# Shaping a minibinder for response regulator Rcp1

This site on Rcp1, a response regulator from Bacteroidota, posed a problem of mixed chemistry. Leucines and a phenylalanine lay among aspartates, a glutamate and lysines, so a binder faced greasy surface and both kinds of charge at once.

The target sequence was: MILVKKPINILVAEDDDDDKLLIIKAFQKTLPKENVICVEDGEALLHYLNRVAPYDAIDQFPIPDIILLDLNMPKKDGRAALAEIKSHDDFKKIPVIIFTTSNLKDDIEVTYKMGSNSFITKPGSFEGLVKVAKEIENYWSNTVKLPA

The 94-residue minibinder started as: SNFSRKEMKERTIKFLDENYGEMLKIREEYGDDPDKATDVFMELAKDFLDEFSPKQAMIVQYFLVESFDNLLKNGASKEEVIQYFEKLMKEFYQ

Structure prediction before any mutation:
């Protein structure tokens, strides 16, 4: 690519420390480090979106273009967080991609009904994670139009 | 198996030490196609990665892929490959 497009901002809600680091490293293959922000649970996710301190510094914590959401978080369940995001007039426009170890039909069906954009089962290898990260970046940066 | 960080490190250093020669052969044969070279290297590492729990195998795979990519791009002695791995692991867990 001769010209560098403005990178999309991805907000990841993931409580597992190892998964967070692996996800960050996978996305670093295709996005600048500062364009992937991780929060550790659904409460932190909602605080981020509502600009509750420390997330009130927009230069450091940009408005996300998309959200990657794990379902199985101990404090605030990802399903509960999804429901709150999609019921909120300001946040419901942000695409929420479920990114979780689950492949249960009920989890897929429920989250689509609740308004998730898509459902991705986490790959079992780092190479798989890199492939998914590149596919997400390419689709959301180059194929689709996002609301302003 | 779920190894301690110390055991993970020691086992990975041993793997890199024992397989450096094969890594150079892969670089010589496939170096013009880094994606293919990495695929071949991952086949070499398959049994080693199977020794770890699924989550640790993903983490070790990250270390191996990055260490081999550095070898492909820059050329490196065995000692430099191991030092690069140690740097990655330190940074990953800091």
């Amino acid at each position: 690519m001769i010209l560098v497009k403005k990178p999309i901002n991805i907000l990841v809600a993931e409580d597992d420390d190892d998964d967070k680091l692996l996800i960050i490293k996978a996305f670093q293959k295709t996005l600048p480090k500062e364009n992937v922000i991780c929060v550790e649970d659904g409460e932190a996710l909602l605080h981020y979106l509502n600009r509750v301190a420390p997330y009130d510094a927009i230069d450091q914590f940009p408005i996300p273009d998309i959200i990657l959401l794990d379902l199985n978080m101990p404090k605030k369940d990802g399903r509960a967080a999804l429901a709150e995001i999609k019921s909120h007039d300001d946040f419901k426009k942000i695409p929420v991609i479920i990114f979780t170890t689950s492949n249960l039909k009920d989890d897929i069906e429920v989250t689509y009904k609740m308004g998730s954009n898509s459902f991705i089962t986490k790959p079992g290898s780092f190479e798989g994670l890199v492939k998914v990260a590149k596919e997400i970046e390419n689709y959301w940066s180059n194929t689709v139009k996002l609301p302003a | 198996s779920n190894f301690s960080r110390k055991e993970m490190k020691e086992r990975t250093i041993k793997f890199l030490d024992e397989n450096y020669g094969e890594m150079l052969k892969i670089r010589e044969e496939y170096g013009d196609d880094p994606d293919k070279a990495t695929d071949v290297f991952m086949e070499l590492a398959k049994d080693f990665l199977d020794e770890f729990s699924p989550k640790q195998a993903m983490i070790v795979q990250y270390f191996l892929v990055e260490s081999f990519d550095n070898l492909l791009k820059n050329g490196a002695s065995k000692e430099e490959v191991i030092q690069y791995f140690e740097k990655l692991m330190k940074e990953f867990y800091q």

All structures and outcomes were computed rather than measured, with each change in binding reflecting how a variant's predicted interface was rated. Every swap was made on the running best and compared with it.

## The fourth and third helices

The first trial put glutamine in place of Tyr93, a residue on the binder's fourth helix that only grazed target Asp18. The ranking hardly moved, and tyrosine stayed. Glutamine found no lasting contact, suggesting that this position contributed little.

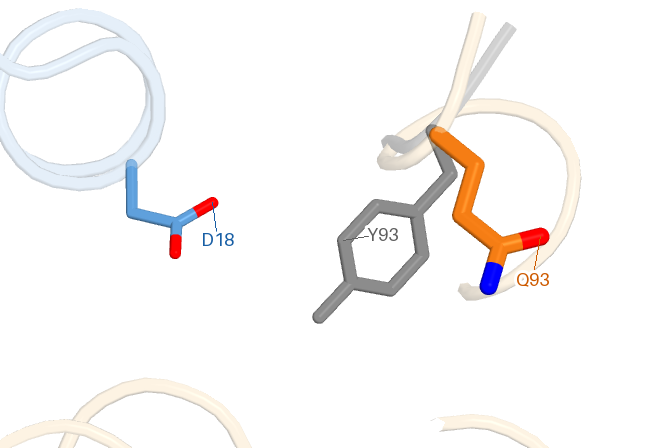
Glutamine in place of Tyr93 near target Asp18, with the old side chain gray, the new one orange and the target's residues blue. The close-ups each come from a single predicted structure, whose polar contacts are dashed; only those that persist from model to model count as bonds in the text.

Next came tyrosine in place of Val65, which sat on the third helix without consistently reaching the target. This swap was computed to be favorable and became the running best. The tyrosine lay against target Lys29, Phe126, Glu127 and Val130. Binder Gln61 also gained a hydrogen bond to the Glu127 backbone, and binder Asp69 a salt bridge to Lys29. The larger side chain probably spanned a gap that valine could not.

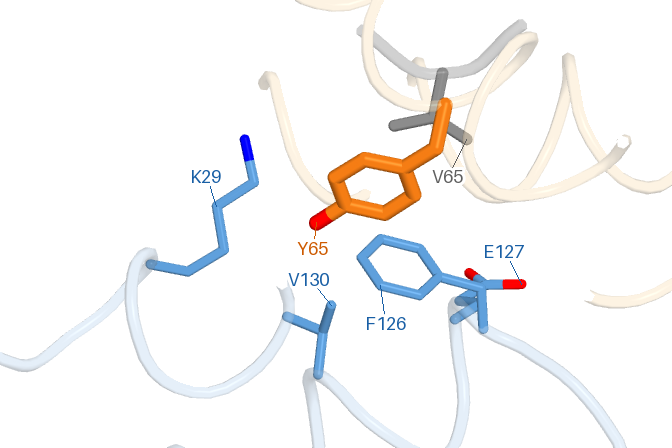
Tyrosine in place of Val65, with target Lys29, Phe126, Glu127 and Val130.

## Along the third helix

Leucine in place of Lys55 changed a binder residue that formed salt bridges with target Asp16 and Asp19. The variant ranked far worse and was dropped. Leucine merely brushed target Asp18 and Asp19, likely leaving this acidic cluster without a countercharge.

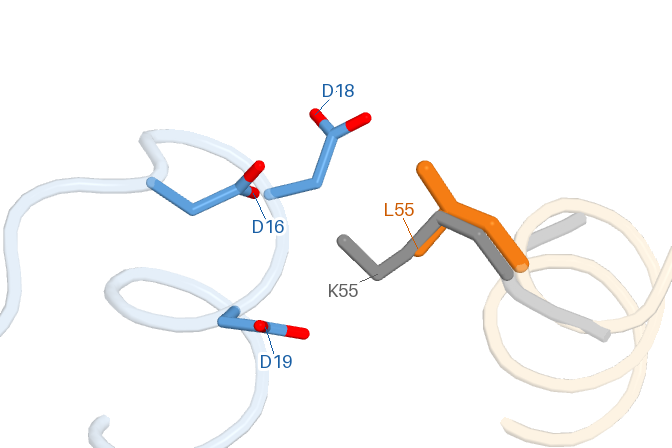
Leucine in place of Lys55, with target Asp16, Asp18 and Asp19.

With arginine in place of Tyr65, the binder exchanged the ring that met target Lys29, Phe126, Glu127 and Val130. This ranked worse, so tyrosine remained. Arginine touched Phe126 and formed a salt bridge with Glu127 but missed the other two, while contacts shifted elsewhere. The new charge pair apparently did not make up for a less hydrophobic side chain.

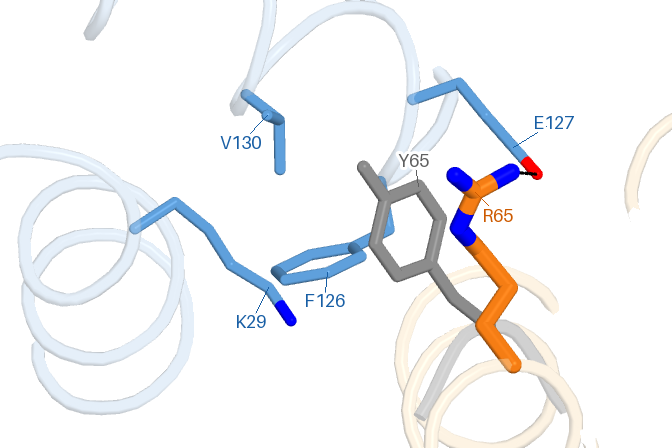
Arginine in place of Tyr65, with target Lys29, Phe126, Glu127 and Val130.

Binder Tyr62 rested against target Leu22, Lys25 and Phe126. Leucine in place of Tyr62 was computed to be strongly unfavorable and was discarded. It reached the same residues, so the contacts alone did not explain the drop. Perhaps the broad ring fitted that surface more closely.

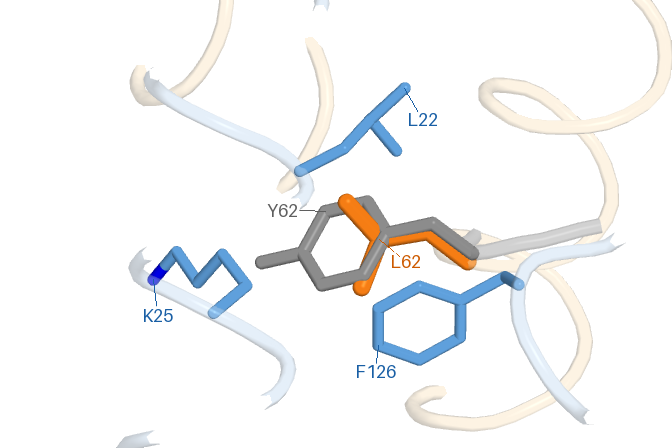
Leucine in place of Tyr62, with target Leu22, Lys25 and Phe126.

Another trial put glycine in place of Lys55, the partner of target Asp16 and Asp19. It ranked worse, and lysine stayed. Glycine kept no stable contact with the target. The missing salt bridges were the likely cause, although they did not explain why leucine had cost more.

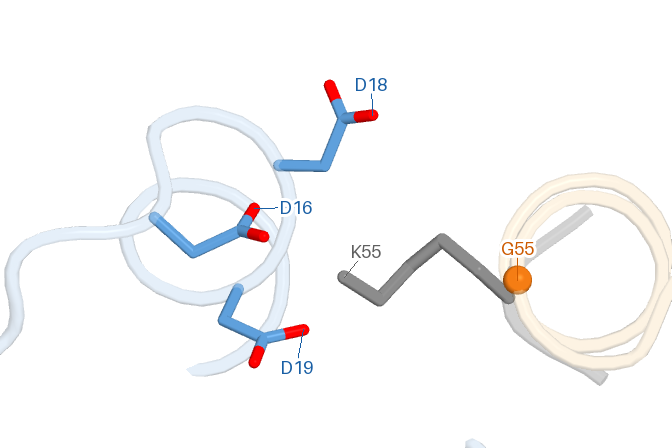
Glycine in place of Lys55, with target Asp16, Asp18 and Asp19.

## Around target Phe126 and Glu127

On the binder's second helix, tyrosine went in place of Thr38, which just skimmed target Glu127. The swap was computed to be unfavorable and was left behind. Tyrosine made equally faint contact, so the extra bulk added no clear interaction, and the reason for the penalty was unclear.

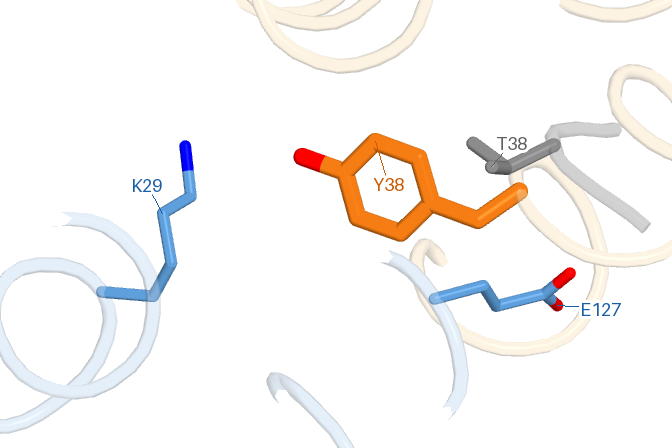
Tyrosine in place of Thr38, with target Lys29 and Glu127.

Glutamate in place of Tyr62 revisited the binder's contact with target Leu22, Lys25 and Phe126. This variant ranked far worse and was set aside. It could not be placed reliably on the target, so no new contacts could be read. A carboxylate would plausibly be costly to bury beside leucine and phenylalanine, even with a lysine nearby.

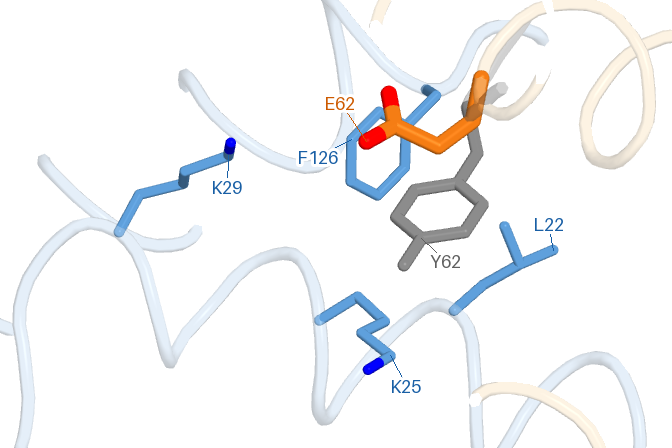
Glutamate in place of Tyr62, with target Leu22, Lys25, Lys29 and Phe126.

## The flanking helices

On the fourth helix, tyrosine in place of Phe92 added a hydroxyl to a ring that touched target Leu21 and Leu22. It ranked better and was carried forward. Tyr92 still leaned on Leu21 and now hydrogen-bonded to target Asp18, which binder Lys55 also came to touch. Tyrosine seemed suited to this border between hydrophobic and acidic surface.

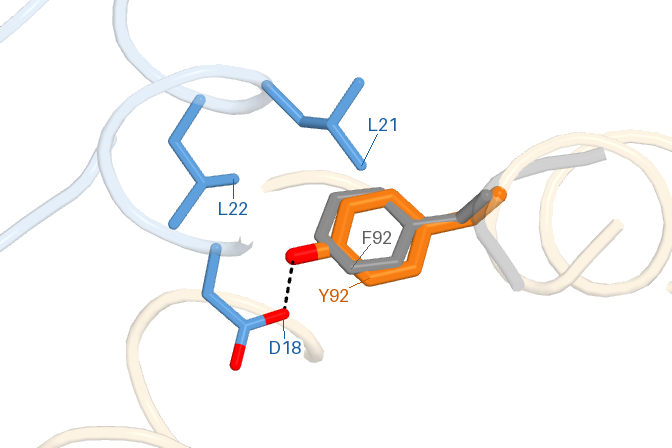
Tyrosine in place of Phe92, with target Asp18, Leu21 and Leu22.

The second helix then received leucine in place of Met42, which lay against target Glu127. The change was computed to be favorable and joined the running best. Leucine had the same partner, so no new contact accounted for the gain. Its less flexible side chain may have settled more readily.

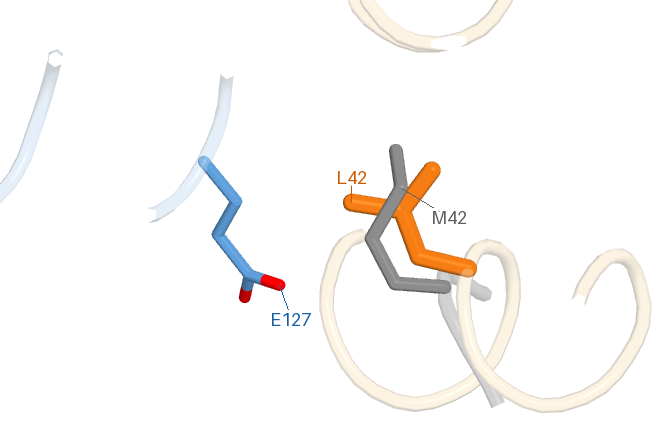
Leucine in place of Met42, with target Glu127.

Glycine in place of Leu42 followed, at the same contact with target Glu127. The design ranked worse, and leucine was retained. Glycine no longer reached the target, binder Tyr65 lost touch with target Phe126 and Val130, and binder Asp69 lost its bridge to target Lys29. A side chain here probably supported the neighboring third helix.

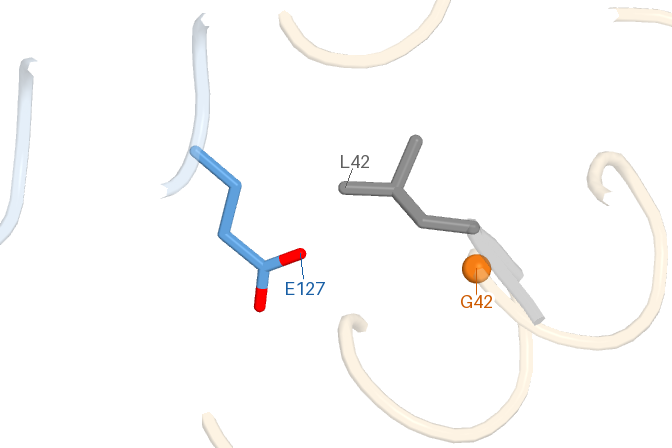
Glycine in place of Leu42, with target Glu127.

## The third helix and the surface opposite

Binder Met58 nestled among target Leu22, Gly124, Ser125 and Leu129. Asparagine in place of Met58 was computed to be unfavorable and was not kept. It touched Leu22 and Ser125 and hydrogen-bonded to the backbone of target Phe126, but missed Gly124 and Leu129. Binder Lys55 also lost its bridge to target Asp19, and binder Tyr92 its contact with Leu22. A short polar group apparently filled this space less well.

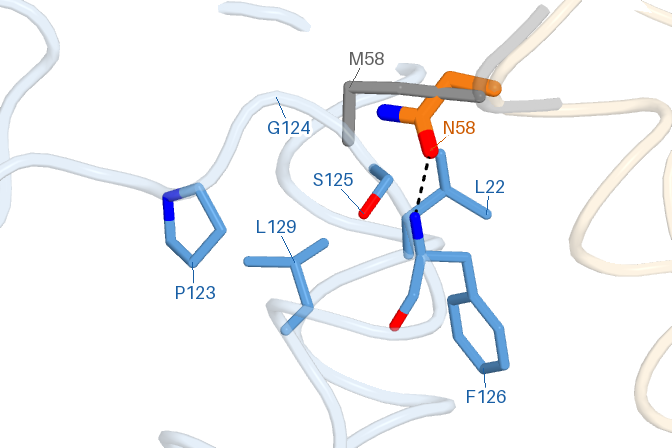
Asparagine in place of Met58, with target Leu22, Gly124, Ser125, Phe126 and Leu129.

Phenylalanine in place of Met58 brought a ring to the same target neighbors. It too ranked worse, leaving methionine in the running best. The ring kept all of methionine's partners and added target Phe126, while binder Lys55 traded its bridge to target Asp19 for one to Asp18. Rigid bulk may have nudged the helix where flexible methionine could adapt.

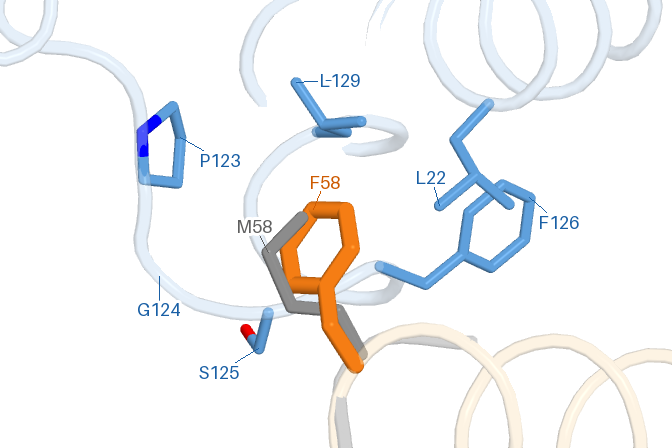
Phenylalanine in place of Met58, with target Leu22, Gly124, Ser125, Phe126 and Leu129.

Isoleucine was tried in place of Tyr65, which by then contacted target Phe126, Glu127 and Val130. The two ranked about level, so tyrosine stayed. Isoleucine touched only Glu127, and the contacts did not explain the tie. At least in this background, an aromatic ring appeared dispensable.

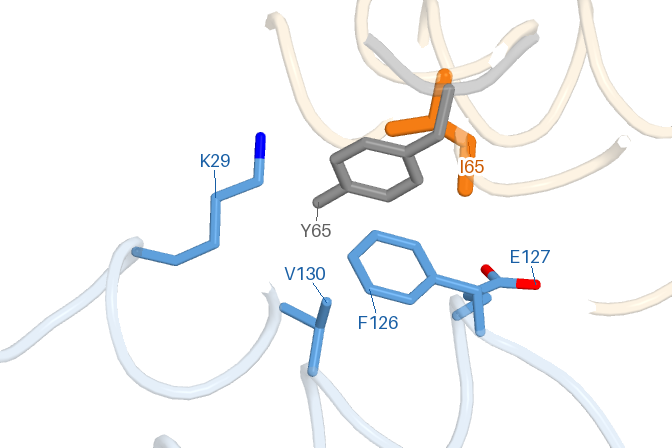
Isoleucine in place of Tyr65, with target Lys29, Phe126, Glu127 and Val130.

Lysine in place of Tyr62 introduced a positive charge where the ring met target Leu22, Lys25 and Phe126. The result was computed to be highly unfavorable, and tyrosine was kept. Lysine retained those partners, though binder Tyr92 lost Leu22. Repulsion from target Lys25 may have contributed, but loss of the ring better fitted the large drops shared by leucine, glutamate and lysine.

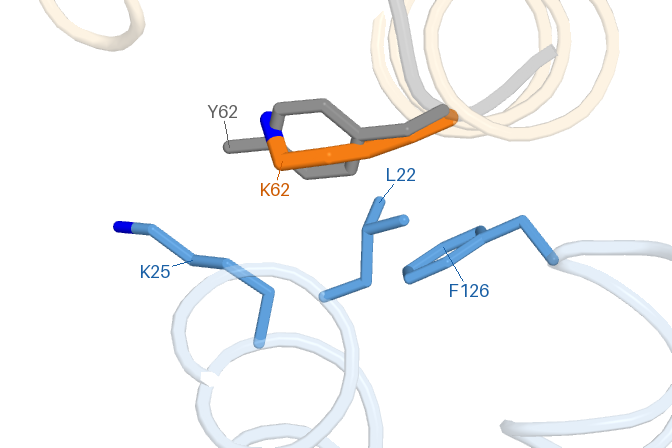
Lysine in place of Tyr62, with target Leu22, Lys25 and Phe126.

Tyrosine in place of Lys55 altered the residue that bridged target Asp16 and Asp19 and touched Asp18. It ranked worse and was not adopted. Tyrosine lay against Asp18 and hydrogen-bonded to it, while binder Ile59 lost contact with that residue. As with leucine and glycine, the missing positive charge was the likely problem.

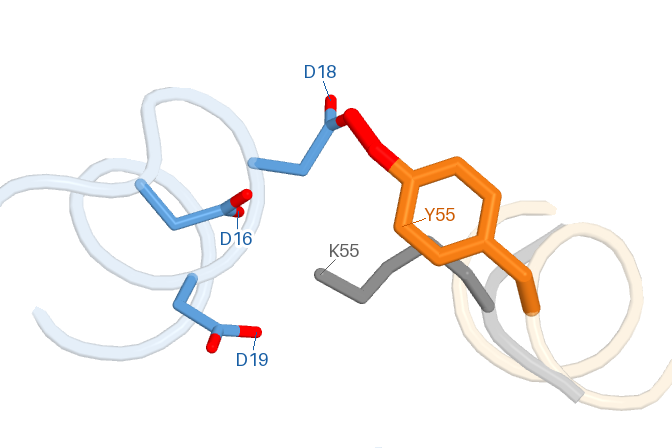
Tyrosine in place of Lys55, with target Asp16, Asp18 and Asp19.

## The whole interface

The overall best carried tyrosine in place of Val65, tyrosine in place of Phe92 and leucine in place of Met42. It ranked far better than the start, and its interface was predicted with confidence.

Its sequence was: SNFSRKEMKERTIKFLDENYGEMLKIREEYGDDPDKATDVFLELAKDFLDEFSPKQAMIVQYFLYESFDNLLKNGASKEEVIQYFEKLMKEYYQ

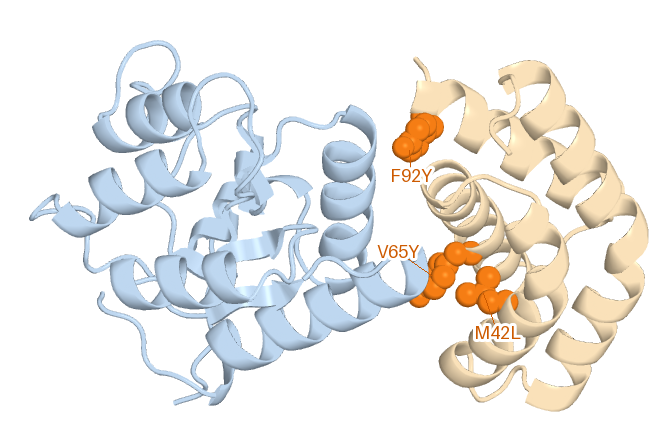
The final complex, with the target pale blue, the binder pale orange and the side chains that differ from the start as orange spheres.

The predictions favored an interface carried by the binder's third helix, with positively charged Lys55 at the target's aspartates, flexible Met58 beside the target's Gly124 and Ser125 loop, and aromatic Tyr62 against target Leu22, Lys25 and Phe126. Position 65 suited a sizable uncharged residue, either tyrosine or isoleucine. Binder Gln61 supplied hydrogen bonds to the target backbone, and binder Glu66 and Asp69 paired with target Lys29, though none of these was varied. On the flanks, the predictions preferred leucine at 42 and a hydroxyl-bearing ring at 92.

They disfavored removing the charge at 55, giving up the ring at 62, asparagine or phenylalanine at 58, arginine at 65, glycine at 42 and tyrosine at 38.